# Mutating a minibinder against a Belliella collagen-repeat protein

The target was a collagen triple helix repeat protein from Belliella, or possibly one domain of it, and the binder was a helical miniprotein of 93 residues.

Target sequence: MKNLMKVLLVLGLGTFFACEGPPGPPGLDGRDGLDGINILGEVFEEENINFNAANGFRSDFYEFNPPMEPSDKLLAFILWDVVDGTDVWRALPQTNFDFQEGIFSYTYYFTRFGFSFAMEGNFNLGILPPEYTSNQIFRVVIFPADFASSNARVNLDDYDAVMEMLNKSESDVVKLQPKK

Starting binder: DDDLDDFPGLAEVLEDAEMREQLLAQLIQFVAQNDPDLSEEEAEELGDALDDAVDAADDVDEQAAVVIQFAKAQNVSPVSLRKIIYQVERSNQ

Co-folded model of the target and the binder:
Amino acid sequence: MKNLMKVLLVLGLGTFFACEGPPGPPGLDGRDGLDGINILGEVFEEENINFNAANGFRSDFYEFNPPMEPSDKLLAFILWDVVDGTDVWRALPQTNFDFQEGIFSYTYYFTRFGFSFAMEGNFNLGILPPEYTSNQIFRVVIFPADFASSNARVNLDDYDAVMEMLNKSESDVVKLQPKK
Amino acid sequence: DDDLDDFPGLAEVLEDAEMREQLLAQLIQFVAQNDPDLSEEEAEELGDALDDAVDAADDVDEQAAVVIQFAKAQNVSPVSLRKIIYQVERSNQ
């Protein structure tokens, strides 16, 4: 099925976007090798994520090309804070308890075909200040499950530990462009 | 300068007149939307004051200091400011 994977990569070149339903062409893609794309150890940054009533508090679907292997693991993080110029990433799901109206969480869904982010809560999330719903930034890390088993002491909720485990740095992060 | 090191992308945004205008507008919009006690008139006055202070700055380092001090004064967290800068930068690439 290498030809199907290559076709899916080509479909990811344009800025046009399918309105719904997986699989759809992504607005941007990762540019790994054409000989069976190796998504292992890759880190993707999703920027300018806006959650609102119009989109049901869900992001666009980001398609993998090629799909993940069944044994691959996906971790997701949200940009939670900046301390002295240093980004603080927290693992999803991340729950907020500070509101009198109720609780909400940032979470994610994934299949072997792709992923998306969501906000979920027990009250009308449309009342939240834009600090919590607008311009959110996420990162997704993908790697083989065997790699996690071989590094069982690594705390997978610790972004920096995961990046160290994968021998990755900020320069390895693939930034996904905002949709136009 | 220490302020620019804390906010990657801020210098690029401030050096471009269109991106600078977008940054200041989005920052005021963020402040107004996150402060229920701030009236529409007060938000306009803050926006005018911010515009004037940035216009009076001699260079990008002074402009950055103005923006950062404004954000601090209006209780805009560093992460919120980073996100606004990032959105402006990416919207123009």

The site spanned strands, loops and short helical stretches of the target, mixing acidic and polar residues with a few hydrophobic ones. All structures and binding effects here were computed rather than measured, and could be mistaken. Each mutant was compared with the baseline, the best design up to that point. The first baseline was the starting binder, which could not be placed reliably on the target.

## D6N

The binder's first helix was changed by D6N, with no net effect on predicted binding. Swapping aspartate for asparagine removed a negative charge at almost constant size, but the binding mode remained uncertain. The mutation was not kept.

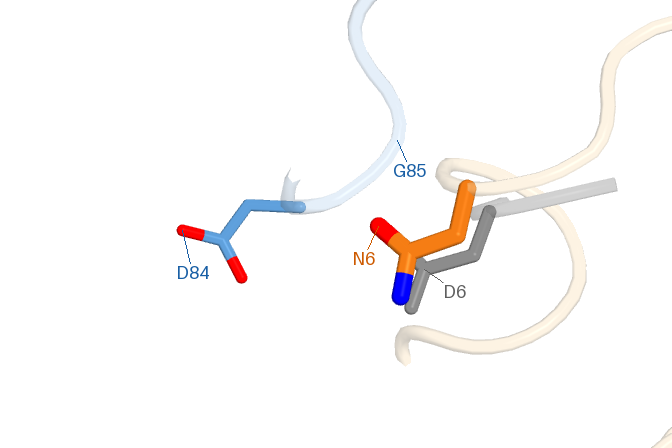
D6N near target D84 and G85, with the old side chain in gray, the new one in orange and target residues in blue. The close-ups each come from a single predicted structure, whose polar contacts are dashed; the text counts only contacts that most of the models share.

## S80Y and Y86H

Together, S80Y and Y86H weakened predicted binding. Both sat in helix 6, where one added a bulky ring and the other replaced tyrosine with a smaller one. With no dependable pose before or after, neither could be singled out, and both were dropped.

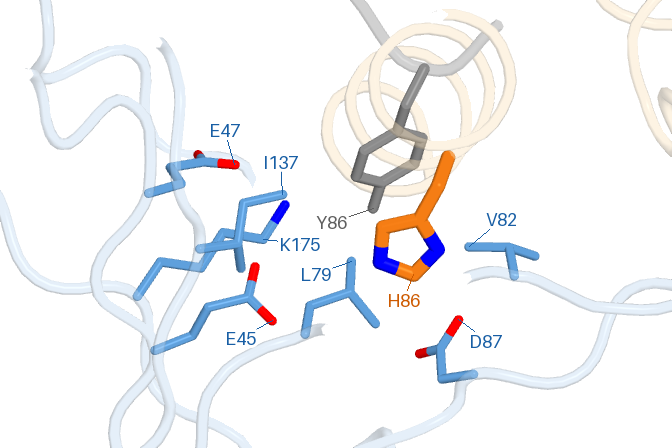
Y86H among target E45, E47, L79, D87 and I137.

## V79Y and K83N

The V79Y/K83N mutant showed reduced binding in the model. It enlarged a small hydrophobic residue and removed a positive charge one turn along helix 6. Its placement was again too uncertain to explain the result, and the starting binder remained the baseline.

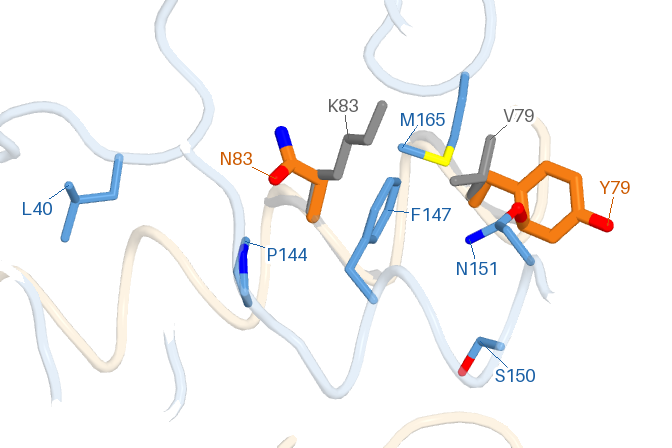
V79Y and K83N near target L40, P144 and F147, with the old binder laid onto the new pose.

## F30Y

Helix 3 received F30Y, and the predicted result was enhanced binding. The binder now had a credible pose, with Y30 grazing target E131. Tyrosine's added hydroxyl may have suited this polar edge, although so faint a contact hardly explained the gain. This mutant became the baseline.

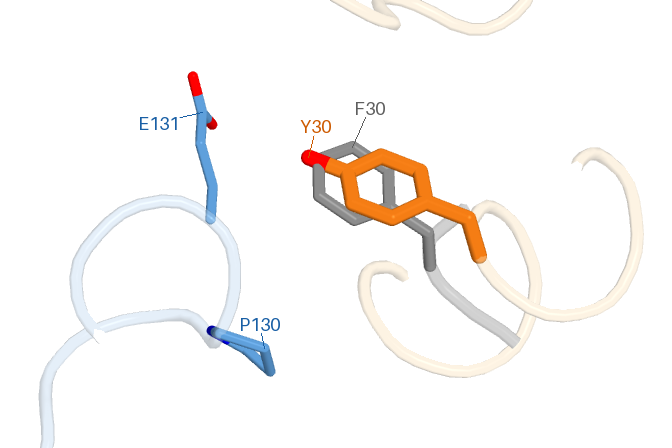
F30Y beside target P130 and E131.

## R20A

R20A sharply weakened predicted binding, and the pose became unreliable. R20, in helix 3, had made no persistent contact with the target, so the interface offered no explanation. Its charge may have mattered to a very acidic binder facing an acidic target. Arginine stayed.

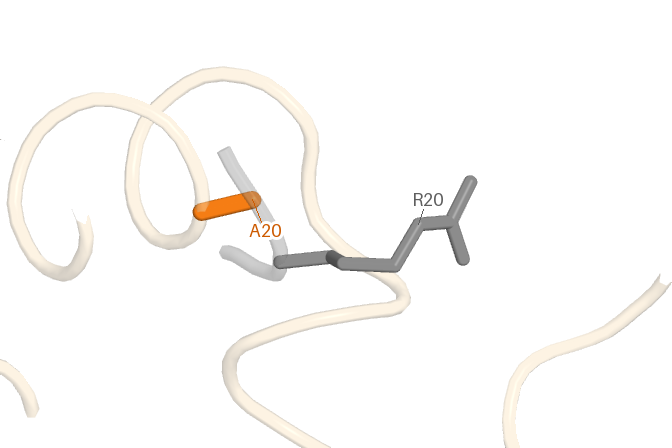
R20A, with no target residue close enough to draw.

## N34L

The N34L mutant showed greatly reduced predicted binding. In helix 3, N34 had rested against target P130 and hydrogen-bonded to the backbone of E131. Leucine is similar in size, but its side chain cannot form hydrogen bonds, which plausibly explained why the mutant had no settled pose. N34 was retained.

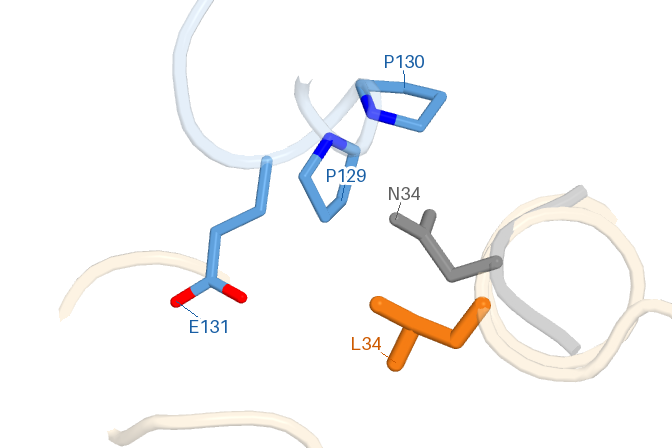
N34L near target P129, P130 and E131, with the mutant laid onto the earlier pose.

## D6N on the Y30 baseline

D6N was applied to the binder carrying Y30, and a large impairment was predicted. D6 had formed a backbone-to-backbone hydrogen bond with target G85, whereas the mutant could not be placed with confidence. Asparagine has the same backbone, so that bond alone did not explain the loss. The baseline stood.

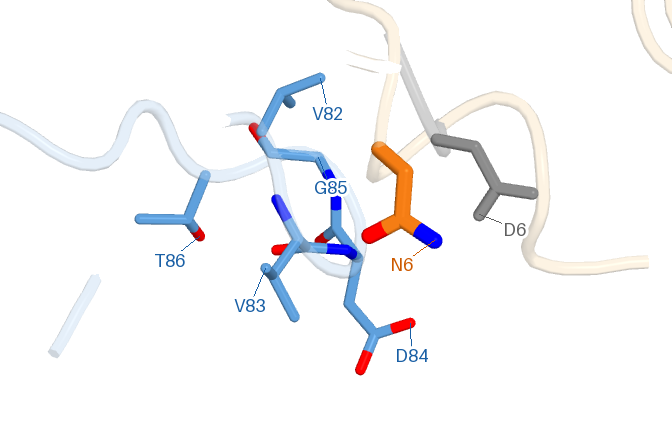
D6N beside target V82 through T86, with the mutant laid onto the earlier pose.

## D5E and D6N

Combining D5E with D6N weakened predicted binding severely. D5 had brushed target D84 and G85, next to the backbone bond made by D6, and the double mutant had no reliable pose. D6N alone had already been costly on this baseline, so the longer glutamate evidently offered no rescue. Neither was kept.

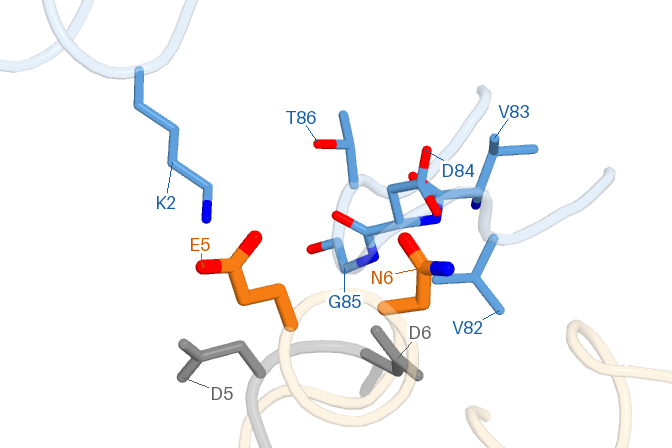
D5E and D6N near target V82 through T86, with the mutant laid onto the earlier pose.

## S77H

The S77H mutant showed improved binding in the prediction and adopted a different pose. In the loop before helix 6, serine had only skimmed target E131, while histidine lay against it. The larger, polar ring probably offered the glutamate more surface, though the repositioning may also have contributed. H77 joined Y30 in the baseline.

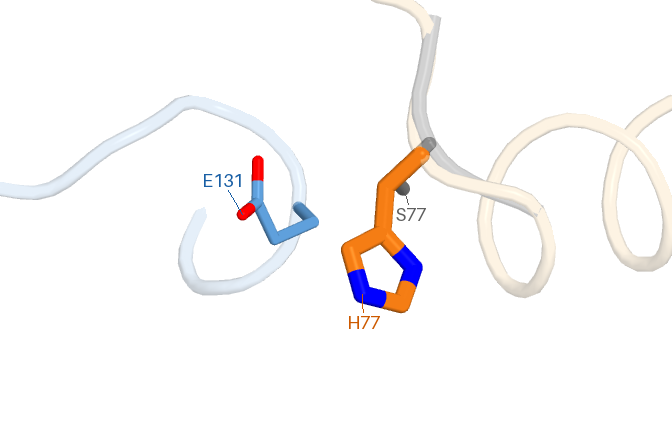
S77H beside target E131, with the old binder laid onto the new pose.

## R90Q

Helix 6 was altered by R90Q, and predicted binding fell steeply. R90 had lain against target E45, E47 and V173, forming salt bridges with the glutamates and a hydrogen bond to the V173 backbone. Glutamine is shorter and neutral, so the lost charge pairing was a likely reason that no clear pose remained. R90 stayed.

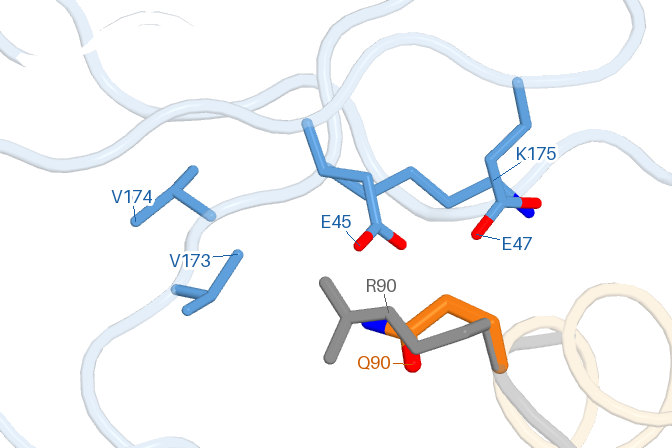
R90Q near target E45, E47 and V173, with the mutant laid onto the earlier pose.

## A57H and R90N

A57H with R90N greatly weakened predicted binding and left the pose unresolved. A57 sat in a loop with no lasting target contact. Asparagine at 90, like glutamine, could not form salt bridges with target E45 and E47. That fitted the previous result, although a cost from A57H could not be excluded. Both were discarded.

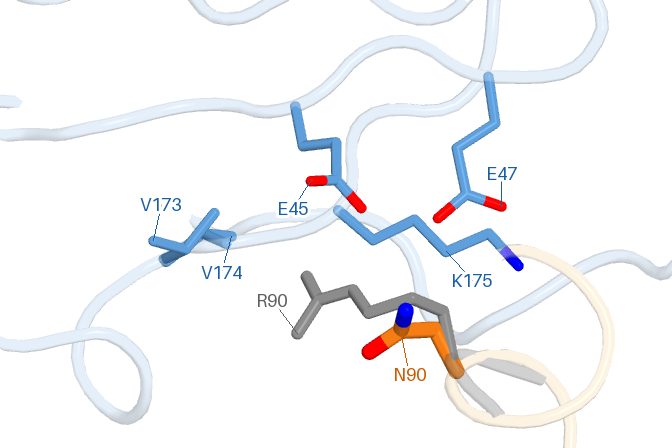
R90N near target E45, E47 and V173, with the mutant laid onto the earlier pose.

## E42D

The E42D mutant showed essentially unchanged predicted binding, although its pose shifted. This helix 4 position had no regular target contact with either residue, so shortening the side chain while keeping its charge probably mattered little. The baseline kept E42.

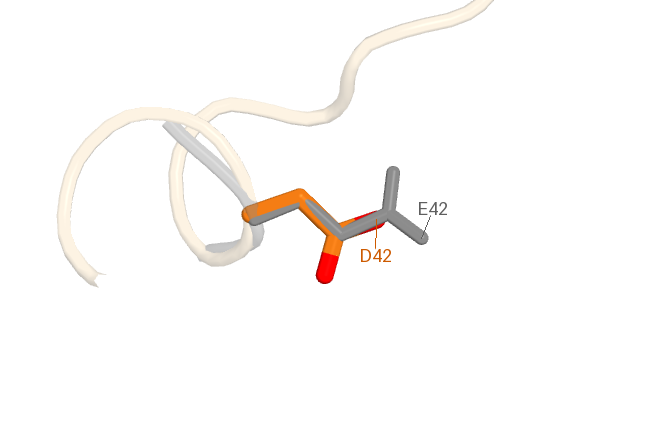
E42D, with the old binder laid onto the new pose and no target residue close enough to draw.

## D6N and D51E

The binder was changed by D6N and D51E, and a large enhancement of binding was predicted. Neither new residue held a contact with the target. D6 had lightly touched target V82, and position 51, in helix 4, had lacked a stable contact already.

Instead, the pose shifted. Binder Y30 settled against target S134, and binder V79 against E131. Binder R82 moved its salt bridge from target D87 to D81, while R90 let go of target E47. The gain may have come from this reseating, but neither mutation was tested alone on this baseline, so neither could take the credit. Both were carried forward.

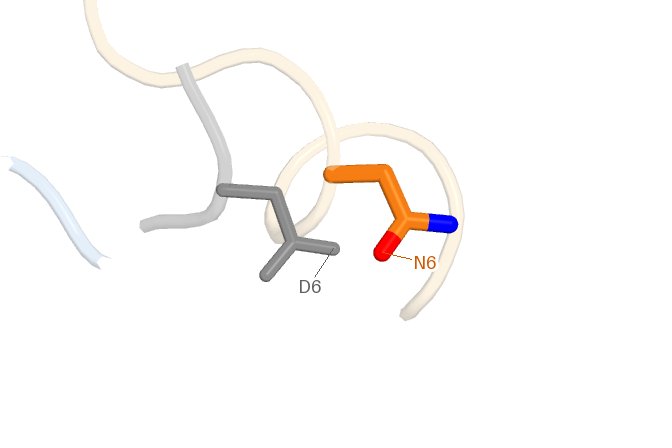
D6N, with no target residue close enough to draw.

## D5E

D5E weakened predicted binding. E5 gained a backbone-to-backbone hydrogen bond with target G85, where D5 had no consistent contact, but the binder shifted. Its Y30 left target S134, its V79 left E131, and its R82 swung from D81 back to D87. Regaining the salt bridge from R90 to target E47 apparently did not compensate. D5 stayed.

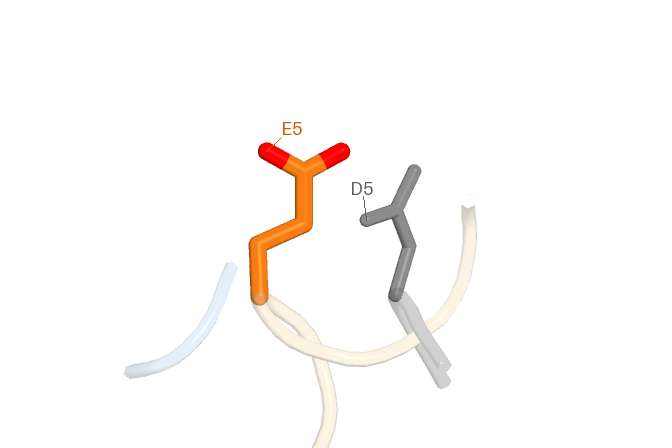
D5E, with no target residue close enough to draw.

## V79L

The V79L mutant showed reduced predicted binding. In helix 6, valine had fitted against target D81 and E131, whereas leucine met W80 and D81. As with D5E, binder Y30 lost target S134, R82 traded D81 for D87, and R90 regained E47. Binder Y86 also lost contact with the target's L79. The longer side chain may have nudged the helix out of place, and valine was retained.

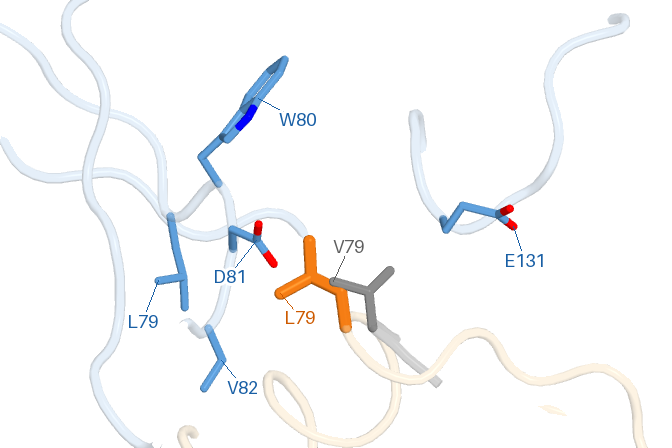
Binder V79L among target L79, W80, D81, V82 and E131.

## I84L and S91A

Helix 6 received I84L and S91A, with no net effect on computed binding and some movement of the pose. Leucine, like isoleucine, only brushed target N135. Alanine gave up serine's hydrogen bond to target K175 and kept just a faint contact. That bond seemed dispensable, unless I84L offset its loss. The baseline was unchanged.

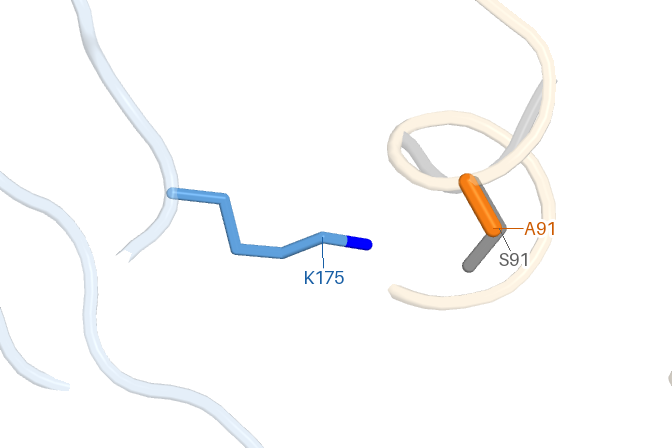
S91A beside target K175.

## The final design

The best design carried D6N, F30Y, D51E and S77H. It was predicted to bind far better than the starting binder, with a confidently modelled interface.

Final binder: DDDLDNFPGLAEVLEDAEMREQLLAQLIQYVAQNDPDLSEEEAEELGDALEDAVDAADDVDEQAAVVIQFAKAQNVHPVSLRKIIYQVERSNQ

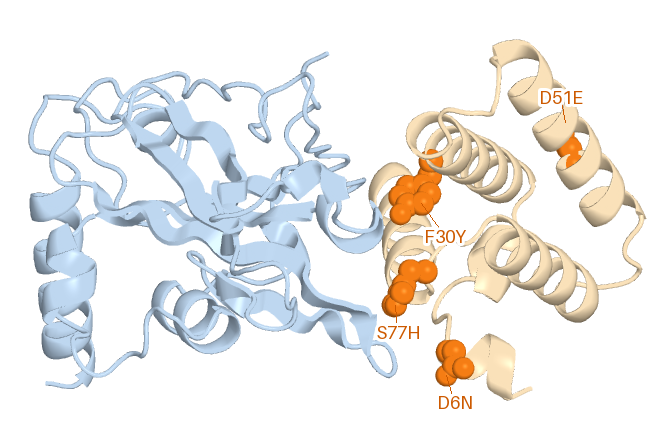
The final complex, with the target in pale blue, the binder in pale orange and the mutated side chains as orange spheres.

## What this target wants

The predictions favored an interface built on binder helices 3 and 6. In helix 3, that meant tyrosine at 30 against target S134 and N135, and a hydrogen-bonding amide at 34, beside P130 and bonded to S134. Binder Q33 added a bond to target N50. Around the target's acidic D81 and E131, the models preferred histidine at 77, a compact valine at 79 and arginine at 82 paired with D81.

Further along helix 6, binder K83, Y86 and Q87 all lay against target I137 while making hydrogen bonds: K83 to Q136 and the L79 backbone, Y86 to E45 and R139, and Q87 to N135 and the N48 backbone. This suggested a preference for large side chains with polar tips, though none was tested singly. Arginine at 90 mattered in an earlier pose but ended up near the like charge of target R139, leaving its final role uncertain.

The predictions argued against leucine at 34 or 79, alanine at 20, glutamate at 5 and neutral amides at 90. They also favored judging each mutation in context, since D6N was neutral, costly or part of a large gain depending on the sequence around it.